# Nanobody variants against a PadR family transcriptional regulator

A proline, set just after a glycine in a surface loop, is the landmark of this site on a PadR family transcriptional regulator from Microbacteriaceae. All structures and binding outcomes here are computed predictions, and none comes from an experiment.

Target sequence: MTTSVGAQLRKGVVEYCVLGLLQQGPMYGWLISERLVSLGLIGSIGTLYPLMTRLRERELIAAHADDSDSARPRKYYALTSQGLAELEQFRSQWAPFASAVEEVTQSRTSTSTTDIIGSRDPREAGDQ

Starting nanobody: EVQLVESGGGVVQPGRSLRLSCAASGFTISNYAMHWVRQAPGKGLEWIGNIWPNGFKFYNPSLKSLVTISRDDSTNTLYLQMNSLRAEDTAIYYCARSQNVVIDGKAIRYIDSWGKGTLVTVSS

The two are predicted to dock like this:
């Protein structure tokens, strides 16, 4: 199955996780992949590179050659100011978004009849 | 408040080495990209290099073989080691903090805090 609940949940979010890693400093692409795999944010090391290409095309990250080893030059990625601004936008929206999703999907904790009877203000009822 | 205080400058003979220090207060140095920048007399600012929270270091290619940047997180101090000093290395050396973004010679655009600088004079 190429699309799962986990894959759908991660869709679009992984790019901000890449930006968050790069806020700590430049990283080689393979290390970014390993960190995201270990955190369960992508399924395999090789699935990240198309995303990195899109992030670079949007100028949210920059790629640089690492020529410290002339026999095997490698690329590393760094966060741009545009990428930082995008990450800050994500952070500002994530907590309210996640709370709203949790509120409507955790209905197994639905209020008992007793709890609701005490107050019937629509604003109070709508908080959950 | 954010403060950066450089020290270790002075007069030094050509060919010698010098280590500059930058004591930081008001923030945790390991959470930011930290930079060294210099300004020779009558010249513009020249970015030397930086060290990132994750320990990655990046240097101005023209200076890469002559300098080493390090930090001591326990004392909240940034260091610049300079070797084989020449008269052209005479400058005011600044410690600086930036947002954690892009390096490659554009880092000066992202600096949000500067030290007062320490003068290094390389002369016989």
């Amino acid at each position: 199955m190429t699309t799962s609940v986990g894959a759908q949940l991660r869709k679009g979010v992984v790019e901000y996780c890449v930006l968050g890693l790069l806020q700590q400093g430049p990283m080689y692409g393979w290390l970014i992949s390993e960190r995201l795999v270990s955190l369960g944010l992508i399924g395999s090391i090789g699935t990240l590179y198309p995303l990195m290409t899109r992030l670079r095309e949007r100028e949210l990250i920059a790629a640089h050659a690492d020529d410290s080893d002339s026999a095997r030059p490698r690329k590393y990625y760094a966060l741009t100011s545009q990428g930082l601004a995008e990450l800050e936008q994500f952070r500002s929206q994530w907590a309210p978004f996640a709370s709203a999703v949790e509120e409507v999907t955790q209905s197994r904790t639905s209020t008992s009849t007793t709890d609701i009877i005490g107050s019937r203000d629509p604003r109070e009822a709508g908080d959950q | 408040e954010v403060q950066l205080v450089e020290s270790g400058g002075g007069v030094v003979q050509p060919g010698r080495s010098l280590r500059l220090s930058c004591a930081a207060s008001g923030f945790t140095i390991s959470n930011y990209a930290m930079h060294w920048v210099r300004q020779a007399p009558g010249k513009g600012l020249e970015w030397i290099g930086n060290i990132w929270p994750n320990g990655f270091k990046f240097y101005n290619p023209s200076l890469k073989s002559l300098v080493t940047i390090s930090r001591d997180d326990s004392t909240n101090t940034l260091y610049l080691q300079m070797n084989s000093l020449r008269a052209e290395d005479t400058a005011i050396y600044y410690c600086a903090r930036s947002q954690n973004v892009v390096i490659d010679g554009k880092a000066i655009r992202y600096i949000d805090s500067w030290g007062k600088g320490t003068l290094v004079t390389v002369s016989s």

Numbering runs sequentially along each chain, without an antibody scheme. At the start, the nanobody's CDR2 covers that proline, Pro26, along with target Gln24, Gly25 and Tyr76. CDR3 meets target Gln23, Leu79 to Ser81, and Leu84. Each variant is made from and compared with the reference, meaning the best design so far.

1. V102S, in CDR3, outperforms the starting design in silico and becomes the reference. Valine and serine make the same backbone-to-backbone hydrogen bond with target Leu79, so the contacts don't explain the gain. Possibly a hydrophobic side chain is unhelpful where only the main chain engages.

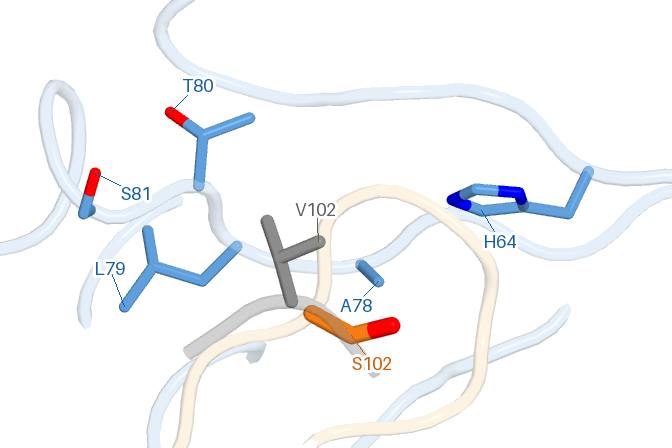
V102S near target His64 and Ala78 to Ser81, with the old side chain gray, the new one orange and target residues blue. Only one of the repeated predictions is pictured each time, with dashes for its possible hydrogen bonds; only those that persist from model to model count as bonds in the text.

2. N100T, also in CDR3, underperforms and is dropped. Asparagine lies against target Gln23 and hydrogen-bonds to its backbone, whereas threonine only grazes target Leu84. The nanobody shifts: its Ala107 meets target Ser81, while its Val101 leaves target Leu79, Thr80 and Ser81. The amide probably helps hold the loop in place.

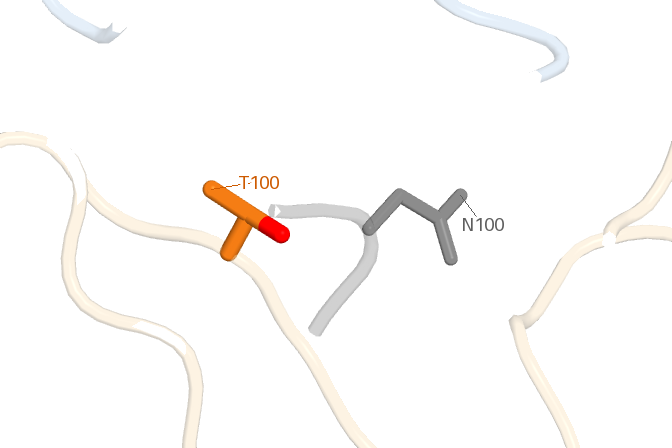
N100T, with the old binder laid onto the new pose and no target residue close enough to draw.

3. With A33L, in CDR1, the prediction is about level, and the reference keeps alanine. Neither residue touches the target consistently, which may be why the added bulk matters little.

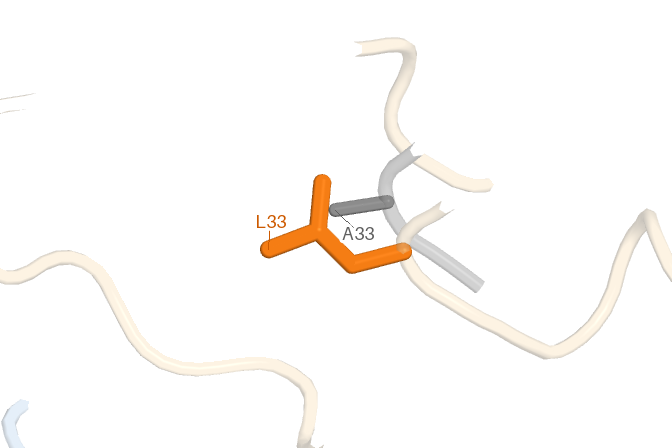
A33L, with no target residue close enough to draw.

4. The CDR2 replacement F58L outperforms the reference in silico and is carried forward. Both side chains rest against target Tyr76, so the contacts alone give no reason. Leucine may fit beside that ring more comfortably than a rigid phenyl group does.

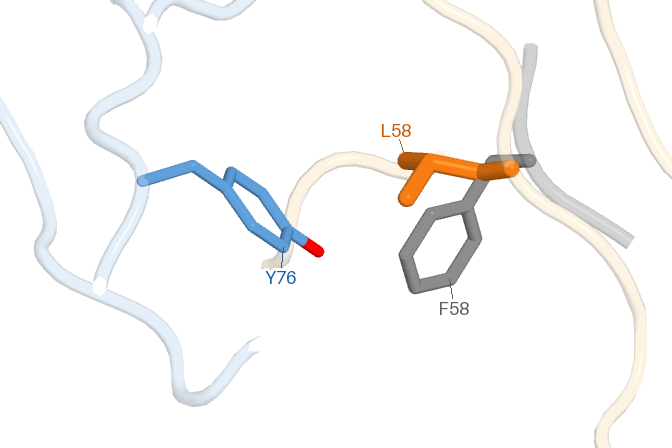
F58L beside target Tyr76.

5. N54T, in CDR2, underperforms by a wide margin, so asparagine stays. Binder Asn54 nestles against target Gln24 and Gly25, shares a main-chain hydrogen bond with Gln24, and also bonds to the backbone of Gly25 and Pro26. Threonine retains only the Gln24 interactions. Its short, branched side chain apparently cannot reach the loop's backbone as the amide does.

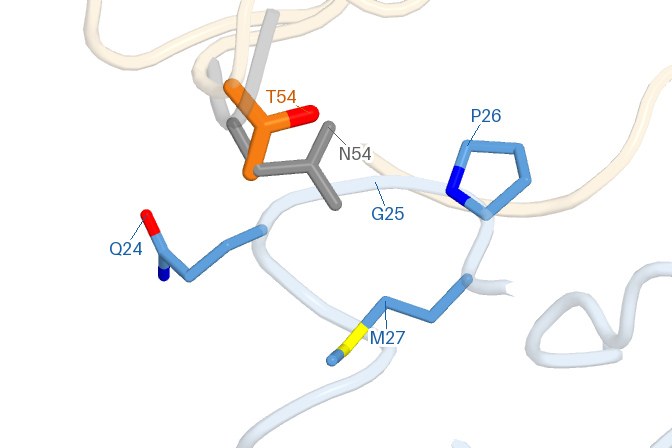
N54T with target Gln24, Gly25, Pro26 and Met27.

6. S102G+Y110L, both in CDR3, together outperform the reference in silico, and both are kept. Glycine preserves the main-chain bond to target Leu79, which needs no side chain. Binder Tyr110 only brushes target Ser81 in the reference, and leucine has no lasting contact. No new interaction accounts for the gain, and neither replacement can be credited alone.

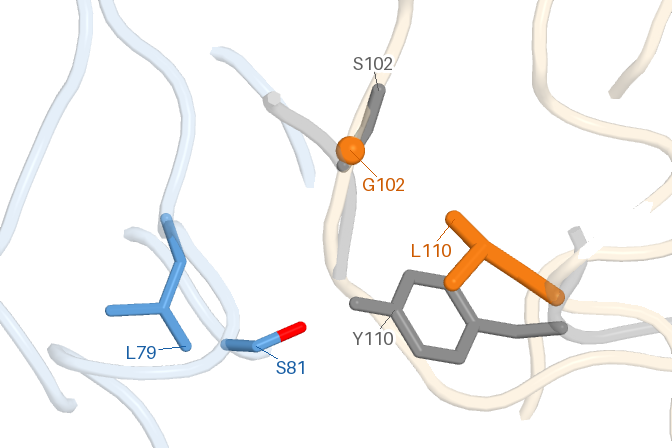
S102G+Y110L with target Leu79 and Ser81.

7. W52Y, in CDR2, outperforms in silico and gives the new reference. Tyrosine covers target Gly25 and Pro26 as tryptophan does. Elsewhere, binder Asn100 loses its packing against target Gln23, and binder Val101 parts from target Ser81. The smaller ring may suit the loop better, though the contacts don't show why.

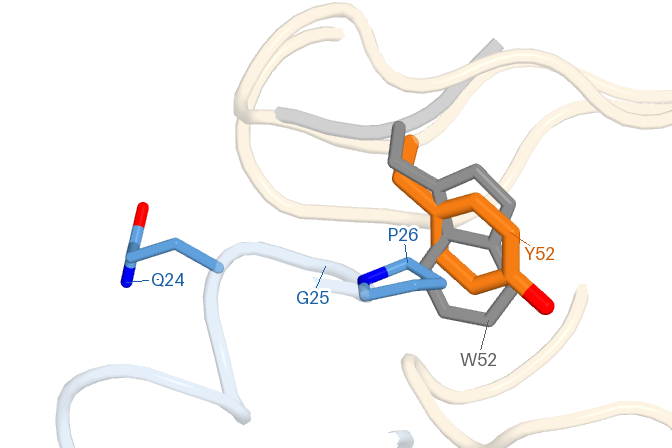
W52Y with target Gln24, Gly25 and Pro26.

8. At the same position, Y52M underperforms heavily and is discarded. Methionine still touches target Gly25 and Pro26, and binder Asn100 again leans on target Gln23. However, binder Leu58 loses target Tyr76 and binder Val101 loses target Leu79. Aromatic faces stack well against proline, so a ring here plausibly steadies the interface in a way a flexible chain cannot.

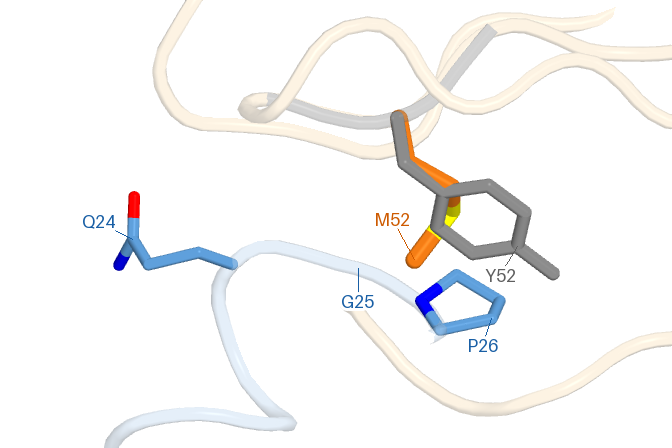
Y52M with target Gln24, Gly25 and Pro26.

9. P53S, in CDR2, roughly ties with the reference, which keeps proline. Both residues sit against target Gln24. Serine adds a main-chain hydrogen bond to it, and binder Asn100 now touches it too, yet these additions bring no clear predicted benefit.

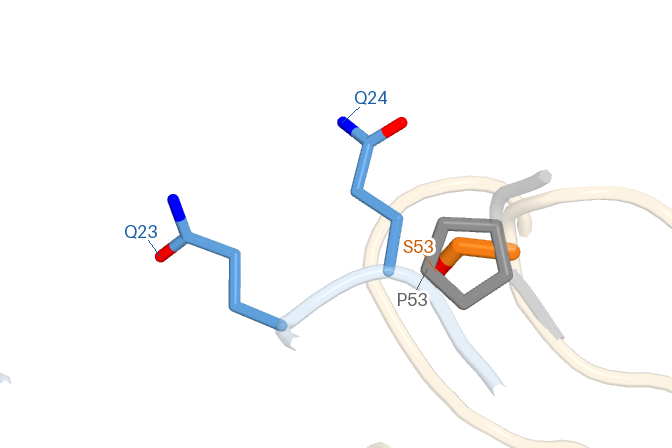
P53S beside target Gln23 and Gln24.

10. L58F, a return to the starting residue, underperforms in silico, and leucine remains. Phenylalanine keeps the contact with target Tyr76 and also reaches target Pro26, so touching more of the target is not enough. The result agrees with variant 4 and suggests that leucine's shape fits better with either aromatic residue at binder position 52.

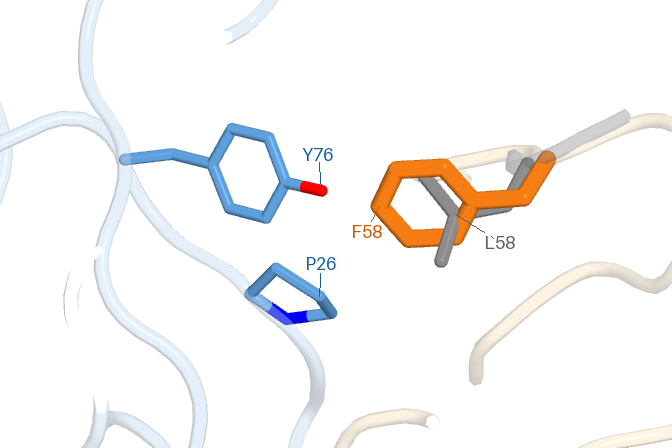
L58F with target Pro26 and Tyr76.

11. The CDR2 pair F56V+L58V greatly underperforms the reference, and neither is kept. Binder Phe56 spans target Pro26, Tyr28 and Tyr76, while Val56 reaches only Pro26. Binder Val58 also lacks leucine's steady contact with Tyr76. Although binder Asn100 regains its packing with target Gln23, losing hold of the tyrosines is the likely cost. This variant alone cannot apportion it.

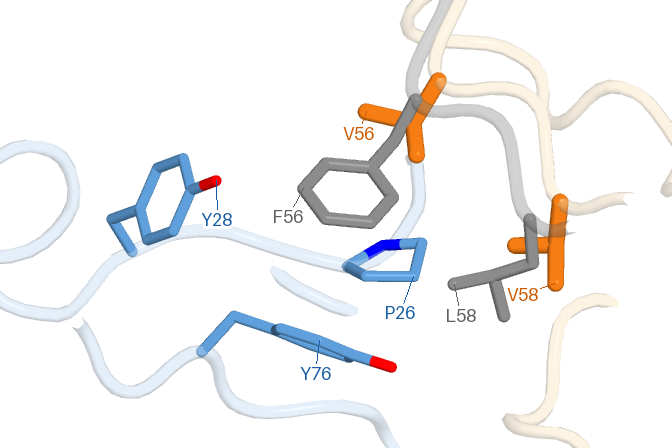
F56V+L58V with target Pro26, Tyr28 and Tyr76.

12. On its own, F56V underperforms too, though less severely, and is dropped. Valine again keeps target Pro26 and gives up Tyr28 and Tyr76, while binder Asn100 settles against target Gln23. The comparison suggests that the ring matters in itself, and that shortening binder Leu58 adds to the damage in the pair.

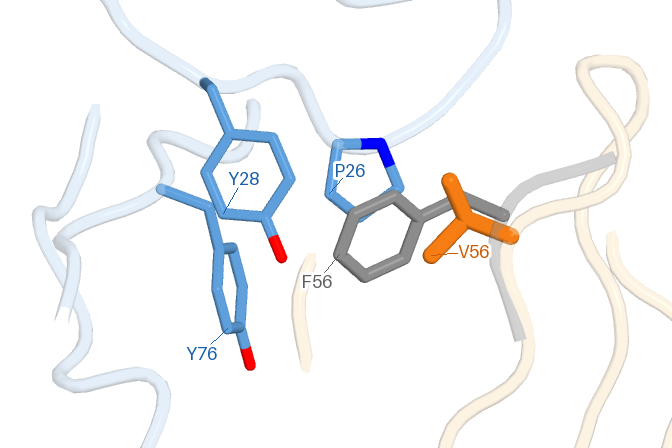
F56V with target Pro26, Tyr28 and Tyr76.

13. N54Y underperforms in silico, leaving the reference unchanged. Tyrosine merely skims target Gln24, and asparagine's hydrogen bonds to the backbone from Gln24 to Pro26 disappear. Since both the small threonine and the large tyrosine fall short, this position seems to need the amide's particular reach and geometry.

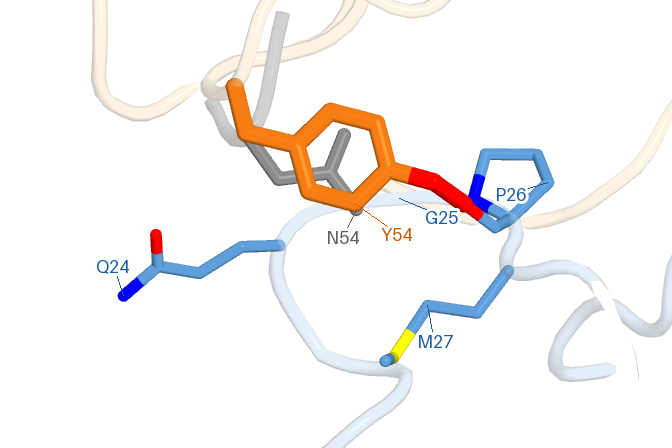
N54Y with target Gln24, Gly25, Pro26 and Met27.

14. With P53L, the design underperforms sharply, so proline is retained. Like serine, leucine stays against target Gln24 and adds a main-chain bond to it. Binder Asn100 also gains contact with Gln24 and a bond to its backbone. These contacts don't explain the loss, but because serine is tolerated, leucine's bulk is a likelier cause than removal of the proline ring.

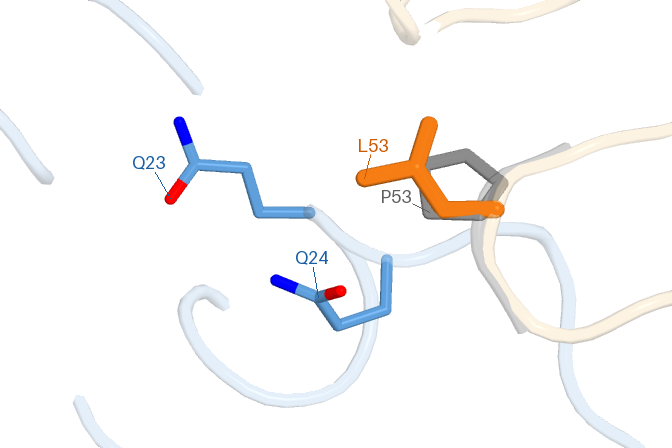
P53L beside target Gln23 and Gln24.

15. F56I underperforms the reference in silico and is not adopted. Isoleucine touches target Pro26 but misses Tyr28 and Tyr76, and binder Leu58 loses Tyr76 as well. A further hydrogen bond from binder Asn54 to the backbone of target Gln24 does not compensate. As with valine, a branched aliphatic chain seems unable to span the patch that phenylalanine covers.

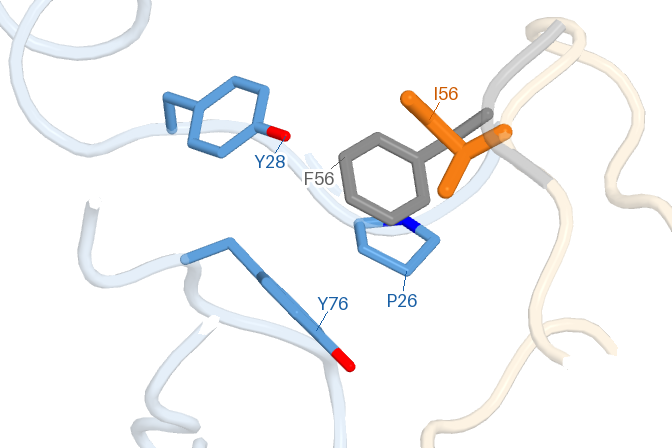
F56I with target Pro26, Tyr28 and Tyr76.

The best design overall is variant 7, which carries W52Y+F58L+V102G+Y110L relative to the start. It far outperforms the starting nanobody in silico, and its interface is predicted with confidence.

Final sequence: EVQLVESGGGVVQPGRSLRLSCAASGFTISNYAMHWVRQAPGKGLEWIGNIYPNGFKLYNPSLKSLVTISRDDSTNTLYLQMNSLRAEDTAIYYCARSQNVGIDGKAIRLIDSWGKGTLVTVSS

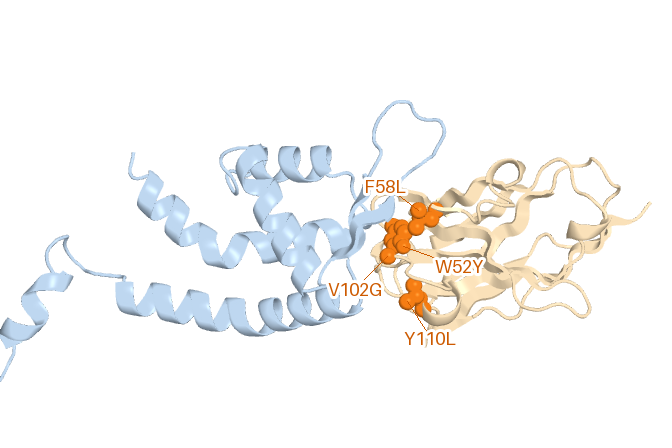
The whole final complex, with the target pale blue, the binder pale orange and side chains that differ from the start as orange spheres.

The predictions favor a binder whose CDR2 fits closely around the target's Gln24 to Pro26 stretch and the neighboring Tyr28 and Tyr76. That means an aromatic ring at binder position 52, preferably tyrosine, and a compact proline or serine at 53. It also means asparagine at 54 to bond with the target backbone, phenylalanine at 56 to bridge the proline and tyrosines, and leucine at 58 against target Tyr76.

In CDR3, they favor Asn100 bonded to the backbone of target Gln23, and a small residue at 102, whose main chain pairs with target Leu79. Binder Gln99 and Val101 add packing around target Leu84, but no replacements test them. Binder position 110 does not appear to need its tyrosine.

The nanobody choices to avoid, going by these predictions, are methionine at 52, leucine at 53, loss of the amide at 54 or 100, branched aliphatic residues at 56, and phenylalanine or probably valine at 58.